# Designing an antibody against a Roadblock/LAMTOR2 domain

An aspartate on one of this target's helices draws a crowd: in the starting model, a lysine, an arginine and a tyrosine from the antibody all converge on it. The target is a Roadblock/LAMTOR2 domain-containing protein from Fibrobacterota, and the binder is an antibody Fv.

Target: MRDLLEKALNKGLGVSFTTEGGFAVIRITKGTEVVASCSLGSADFRTSVEDSLQSLLLDLERKGL

Starting design: VH: QVQLKESGPGLVAPSQSLSITCTVSGFLLTLDGISWIRQPPGKGLEWLGVIYQFGDTDYNSAFLSRLSISKDNSKSQVFLKMNSLQTDDTAIYYCVRTRSPSQKVWGAGTTVTVSS VL: DVLMTQTPLSLPVSLGDQASISCRSSQSLLNIFGYDSLEWYLQKPGQSPQLLIYKASRRFSGVPDRFSGSGSGTDFTLKINRVEAEDLGLYYCFQNLHTPATFGGGTKLEIK

The predicted pose of the binder on its target:
């Protein structure tokens, strides 16, 4: 987790975690613009948040962001 | 609670177009991407493409000229359109919530047969 | 496109045997986070594929420890230490590091 957040910050990306309508939501931002997101069930948050963040960052890498 | 259900035409004539609808529940298309995968009879799985949460897409290069993926976020629907069908396009077509490997959810699939 | 080559195409076994399935990719699957983006799936008849292994060697939750994945870069192996009847079916390797995502051709694990 720490290494993932450090890599995101070094690329000038923000990471936010919110709760929306019963979903945990991860958002990746560049400046004020949201550039990636996913939702998690509350049961998945503790076990899958790192894998989900890695997946989002890989998606952005593939897109050149 | 997360569910994906494919609905397609069943039987389609060669040279016609295929349209399949994936209806989702338990998550929002504004937050998660959807990919399409097919499995021809007696053959392996074939990745077709993905639509991401903001509507951007990636396609398998073999299908790029005849495949399009679109969605309607408010209806919780993702659409697969494939033109110029041939008999080797006969397959089970799946929609899959695209996420980390451990968080994927597959639809049950819909069978499409391309035959005269 | 990344070509995923599985061998063998068919693997007949007796229950209790060790089984080994190879997957080779035409490009490295090592990503910028230092792990291989390689997954293994089992598809039983009439079912959607089920995840067994991800990150080349990490067992998915609930997968028995008789399943193991190994390898790195372009050469990967799935092993089943003692095959049980519930293990029979089609096995696929899969990559999504390089667009388009691609599956291996599959390996049918079946009784002799």
């Amino acid at each position: 987790m720490r290494d993932l957040l450090e890599k995101a910050l070094n690329k000038g990306l923000g990471v936010s975690f919110t709760t929306e309508g019963g979903f945990a939501v991860i958002r990746i931002t560049k400046g004020t613009e949201v550039v990636a997101s996913c939702s998690l069930g509350s049961a998945d948050f503790r076990t899958s948040v790192e894998d989900s963040l890695q997946s989002l960052l890989l998606d952005l890498e593939r897109k050149g962001l | 609670q997360v569910q994906l259900k494919e609905s397609g035409p069943g039987l389609v004539a060669p040279s016609q177009s295929l349209s399949i609808t994936c209806t989702v529940s338990g998550f929002l298309l504004t937050l998660d991407g959807i990919s399409w995968i097919r499995q021809p009879p007696g053959k392996g799985l074939e990745w077709l493409g993905v639509i991401y949460q903001f509507g951007d897409t990636d396609y398998n290069s073999a299908f790029l000229s005849r495949l399009s993926i679109s969605k309607d976020n408010s209806k919780s629907q993702v659409f697969l359109k494939m033109n110029s069908l041939q008999t080797d396009d006969t397959a089970i077509y799946y929609c899959v919530r695209t996420r980390s490997p451990s968080q994927k959810v597959w639809g049950a699939g819909t069978t499409v047969t391309v035959s005269s | 496109d990344v070509l995923m080559t599985q061998t063998p195409l068919s693997l007949p076994v007796s229950l209790g045997d060790q089984a080994s399935i190879s997957c080779r990719s035409s490009q490295s699957l090592l990503n910028i986070f230092g792990y291989d983006s390689l997954e293994w799936y089992l598809q039983k008849p009439g079912q959607s594929p089920q995840l067994l292994i991800y990150k080349a060697s990490r067992r998915f939750s609930g997968v028995p420890d008789r399943f193991s994945g190994s390898g790195s870069g372009t050469d990967f192996t799935l092993k089943i230490n003692r095959v049980e009847a519930e293990d029979l079916g089609l096995y696929y390797c899969f990559q999504n590091l390089h667009t388009p995502a691609t599956f291996g051709g599959g390996t049918k694990l079946e009784i002799k």

That aspartate is D51. VL lies mostly along its helix, while VH reaches the strand running from V34 to L40. Antibody residues are marked VH or VL, target residues carry no prefix, and numbering is sequential along each chain.

Nothing here is measured in a lab; every structure and every verdict comes from computational prediction. Each mutant is built on, and compared with, the best design so far, called the incumbent.

1. VH D32A with VH S100G is predicted to be harmless, and the starting design stays. In CDR-H1, alanine gives up the aspartate's hydrogen bonds to S39, while in CDR-H3, glycine loses the serine's contact with D51. New backbone hydrogen bonds, from VH L31 to S39 and VH R99 to S55, may compensate.

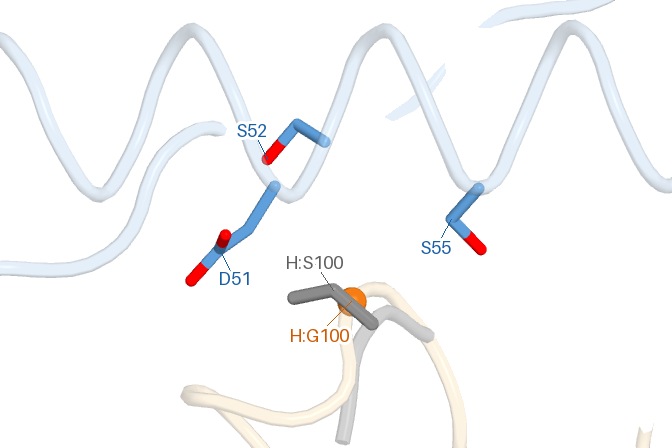
VH S100G near target D51, S52 and S55, with the old side chain in gray, the new in orange and the target in blue. Here and below, any dashes link polar atoms that lie close in one sampled model; the discussion ignores those that don't recur across predictions.

2. VH D32R with VL N31I is predicted to be very harmful. The original residues hydrogen-bond to S39 and rest against L58, respectively, but the mutant has no reliable bound structure to inspect. A long, positive arginine may not fit beside the strand, though the CDR-L1 isoleucine could equally be responsible.

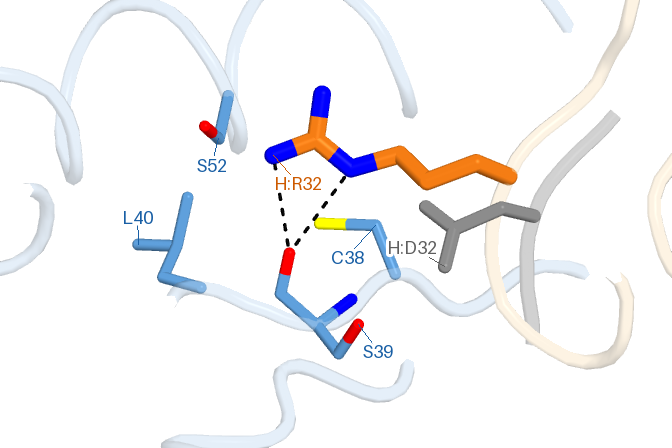
VH D32R with target C38, S39, L40 and S52.

3. The CDR-L1 pair VL I32K and VL Y35T comes out as harmless in the prediction, leaving the incumbent in place. Lysine forms a salt bridge with E61, which isoleucine only leaned on, but it also approaches the positive K11, so attraction and repulsion may cancel. Threonine keeps the tyrosine's hydrogen bond to Q54 without its packing.

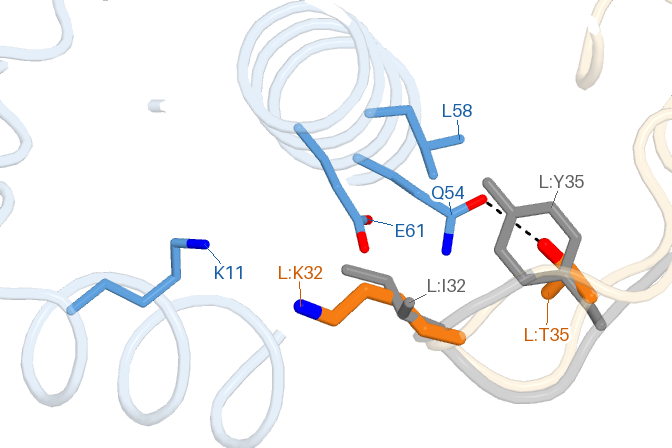
VL I32K and VL Y35T with target K11, Q54, L58 and E61.

4. VH Q53E with VH Q103D is predicted to be helpful, and becomes the incumbent. The CDR-H2 glutamate retains a hydrogen bond to the S37 backbone and adds packing against A36 and S37. The CDR-H3 aspartate keeps its bond to S48, leaves the negative D44, and bonds to the backbone of G41 and S42. Carboxylates suit the exposed amides of such loops, although either mutation could supply the gain.

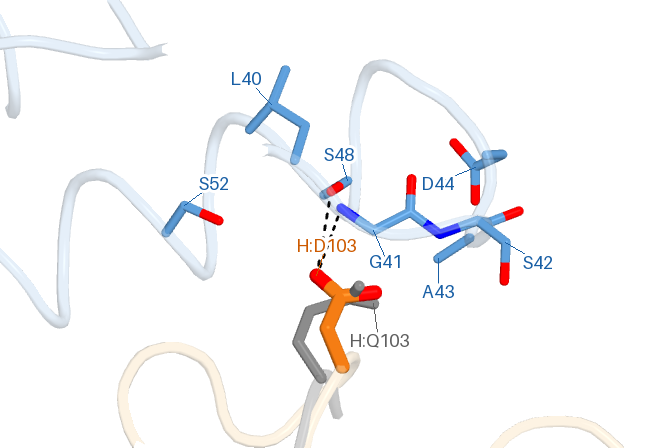
VH Q103D with target G41, S42, D44 and S48.

5. For VH Y52F with VL N31L, the prediction is strongly harmful. Losing the CDR-H2 hydroxyl removes a hydrogen bond to R62, leaving the ring against D59 and K63. Leucine keeps the asparagine's contact with L58 and adds Q54, but VL F33 slips off L58. Both hydrophobic replacements of VL N31 accompany large losses, which casts suspicion on that position without isolating it.

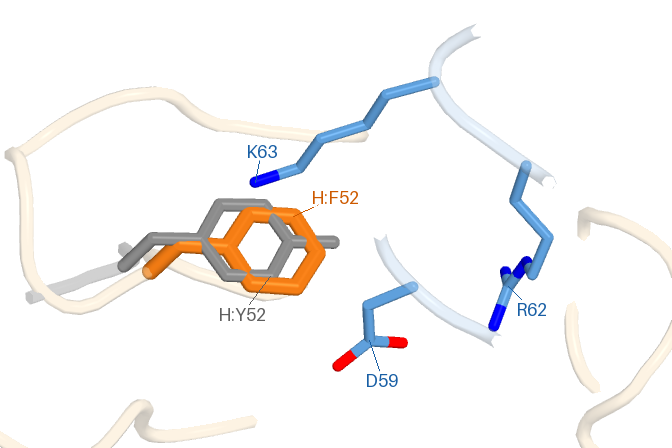
VH Y52F with target D59, R62 and K63.

6. Together, VH L31V and VH D32N are predicted to be helpful, and both carry forward. Valine preserves the leucine's backbone bonds and V25 contact while also nestling against S37 and C38. Asparagine keeps the aspartate's hydrogen bonds to S39, without the charge. A closer fit of CDR-H1 to the strand is a plausible reason.

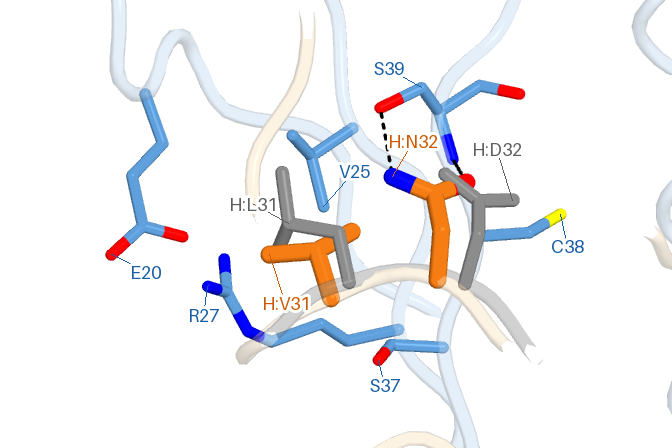
VH L31V and VH D32N with target V25, S37, C38 and S39.

7. VL S37W with VL N96S is predicted to be harmless, so neither is kept. Where the CDR-L1 serine only grazes L58, tryptophan spreads across Q54, S55 and L58. In CDR-L3, however, the backbone hydrogen bond from VL N96 to R62 disappears, perhaps offsetting the added surface.

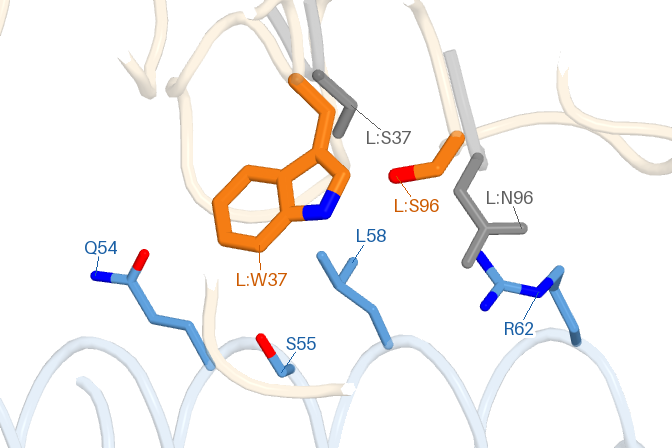
VL S37W and VL N96S with target Q54, S55, L58 and R62.

8. The combination of VH G33S, VL S37W and VL T99L is predicted to be helpful, making it the incumbent. Tryptophan again covers Q54 and L58, this time with VL N96 intact. The CDR-L3 leucine trades a hydrogen bond to R62 for packing against it. VH position 33 makes no lasting target contact before or after, but nearby VH T30 gains a bond to E20, and VH V31 shifts its backbone pairing from C38 to S39. Mutant 7 shows those shifts too, so they alone cannot explain the gain.

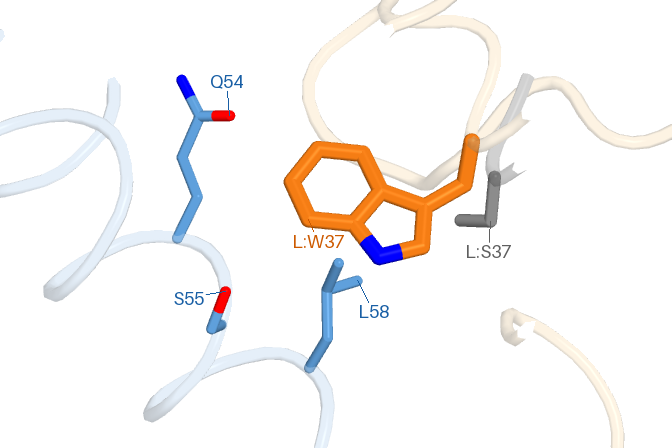
VL S37W with target Q54, S55 and L58.

9. VH F27S, VH S102D and VL Y35F are collectively predicted to be harmful. VH position 27 only brushes F23 either way, and the VL ring still rests on Q54. The likeliest cause is in CDR-H3, where a serine hydrogen-bonded to D51 gives way to a like charge. Its neighbor VH D103 also loses its bond to G41.

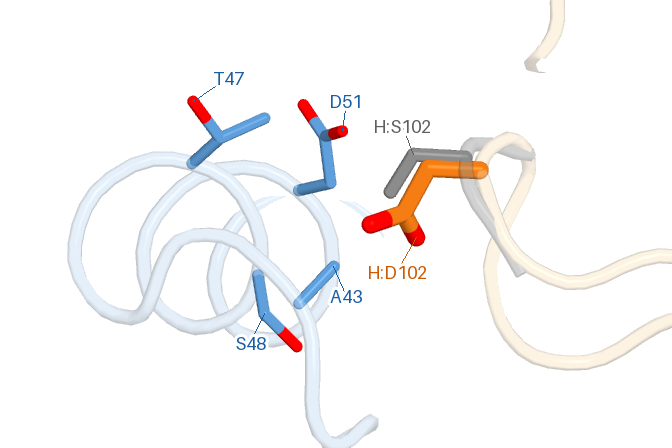
VH S102D with target A43, T47, S48 and D51.

10. With VH G26R, VL Y35P and VL Y54F, the predicted effect is harmless, and the incumbent stands. Arginine, like glycine, hardly reaches F23. Proline largely abandons Q54, though VL F33 gains a backbone bond to it. The framework phenylalanine cannot make the tyrosine's hydrogen bond to D51, suggesting that this bond is dispensable.

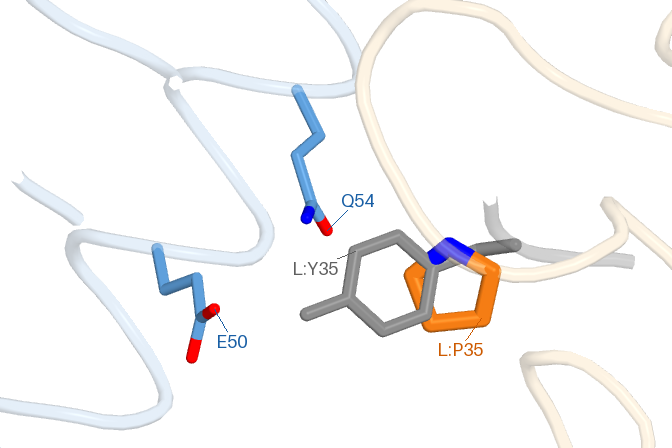
VL Y35P with target E50 and Q54.

11. Changing CDR-H3 with VH P101K and VH S102G is predicted to be harmful. Lysine lies against D51 as proline did, without forming a salt bridge, and glycine loses the serine's hydrogen bond to it. VH D103 lets go of the G41 and A43 backbone. Removing proline and adding glycine may leave the loop too flexible.

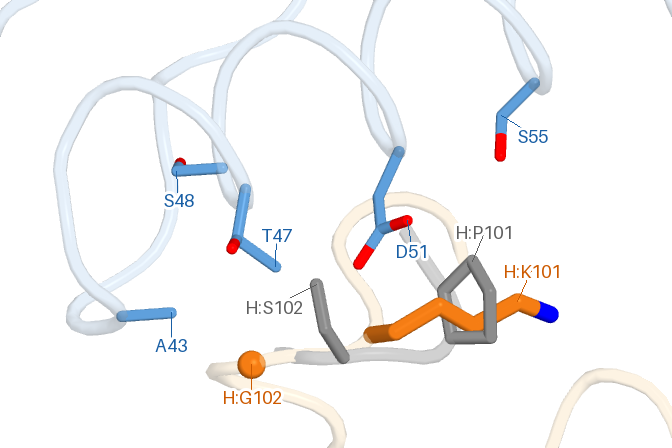
VH P101K and VH S102G with target A43, T47, S48, D51 and S55.

12. VH S102N, VL Y35K and VL Y54F are predicted to be harmful as a set. Asparagine still hydrogen-bonds to D51 but lacks the serine's packing, and VH D103 loses its bonds to A43 and S48. The VL mutations largely release Q54 and D51, respectively. Mutant 10 tolerates similar VL losses, which points tentatively to CDR-H3.

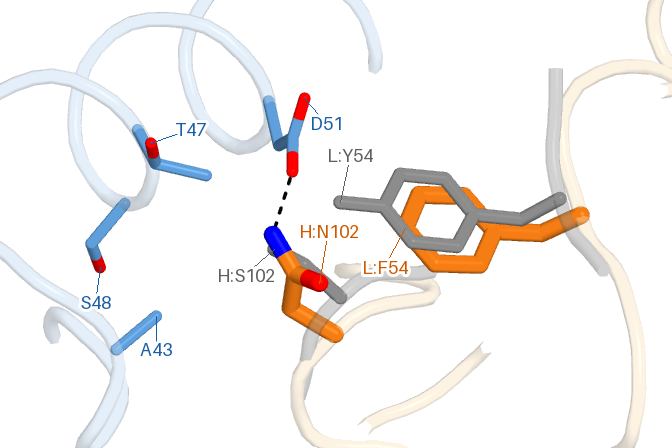
VH S102N and VL Y54F with target A43, T47, S48 and D51.

13. The trio VH E53Y, VH S102H and VH D103Y is predicted to be severely harmful. The CDR-H2 tyrosine extends the packing to V35 but drops the hydrogen bond to S37. Histidine keeps the bond to D51 and adds contact with T47. The CDR-H3 tyrosine bonds to G41 and S48, but no longer to S42 or A43. CDR-H1 also loses E20 and F23, so the added bulk may displace VH.

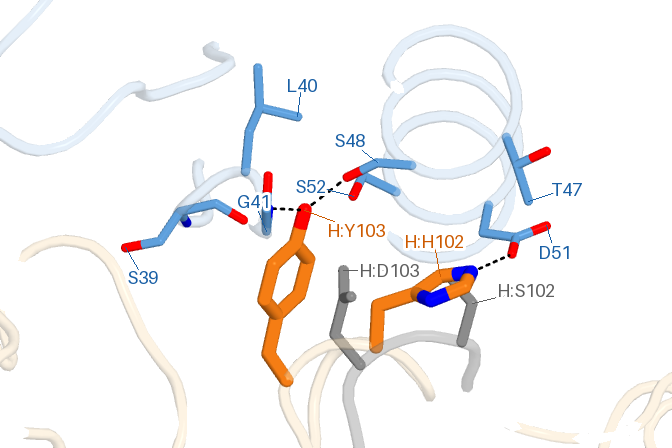
VH D103Y and VH S102H with target S39, L40, G41, T47, S48 and D51.

14. Combining VH L28V, VL Y54F and VL L99M is predicted to be harmful. The shorter CDR-H1 valine loses the leucine's hold on E20 and F23, and VH T30 loses E20 as well. Methionine lies against R62 as leucine did. Phenylalanine again gives up the hydrogen bond to D51, but now the VL R58 salt bridge goes too, so either chain could account for the decline.

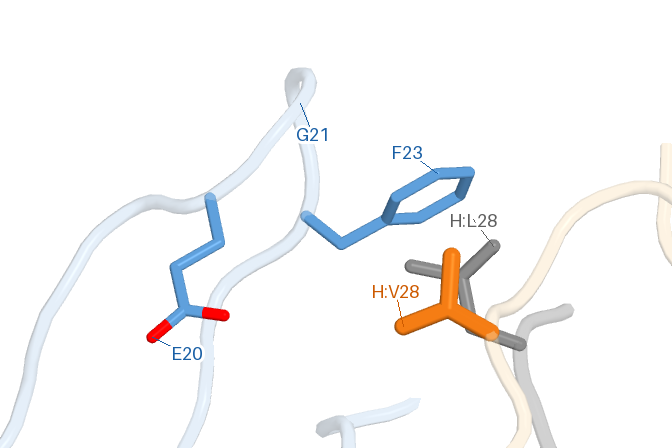
VH L28V with target E20, G21 and F23.

15. VH R99K with VL Y54S is predicted to be harmless, and the incumbent remains. The CDR-H3 lysine loses the arginine's bond to the S37 backbone, but preserves the D59 salt bridge and packing against C38 and L56, which may be what matters most. Serine leaves D51 altogether, again suggesting that the tyrosine is optional.

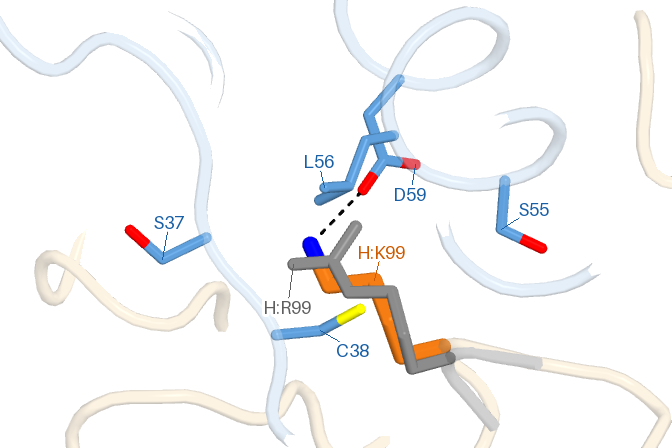
VH R99K with target S37, C38, S55, L56 and D59.

The best design overall is mutant 8, which carries VH L31V, D32N, G33S, Q53E and Q103D, plus VL S37W and T99L. It is predicted to be far better than the start, with a confidently modelled interface.

Final design: VH: QVQLKESGPGLVAPSQSLSITCTVSGFLLTVNSISWIRQPPGKGLEWLGVIYEFGDTDYNSAFLSRLSISKDNSKSQVFLKMNSLQTDDTAIYYCVRTRSPSDKVWGAGTTVTVSS VL: DVLMTQTPLSLPVSLGDQASISCRSSQSLLNIFGYDWLEWYLQKPGQSPQLLIYKASRRFSGVPDRFSGSGSGTDFTLKINRVEAEDLGLYYCFQNLHLPATFGGGTKLEIK

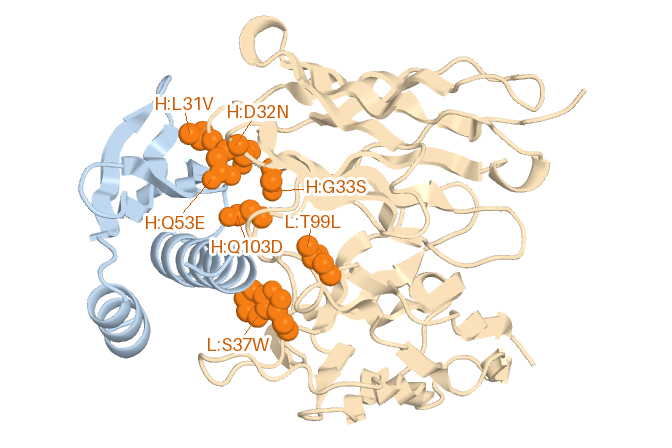
The final complex, with the target in pale blue, the binder in pale orange and side chains that differ from the start as orange spheres.

So what does this target want? With the caveat that mutations always come in groups, the predictions favor compact residues along the strand: valine at VH 31 and asparagine at VH 32, with glutamate at VH 53 bonding to S37. A leucine at VH 28 reaches F23, and aspartate at VH 103 suits the G41 to A43 loop.

On the helix, they favor VH P101 and VH S102 against D51, with salt bridges from VL K55 and VL R58, and a long positive side chain at VH 99 for D59. Aromatics at VL 33 and VL 37 cover L58, and leucine at VL 99 meets R62. VL Y35 and VL Y54 appear more negotiable.

The predictions argue against hydrophobic replacements for VL N31, removing the VH Y52 hydroxyl, arginine at VH 32, and bulky rings at VH 53 and VH 103. Every mutant that replaces VH S102 fares worse, so they also favor keeping that residue small, polar and uncharged.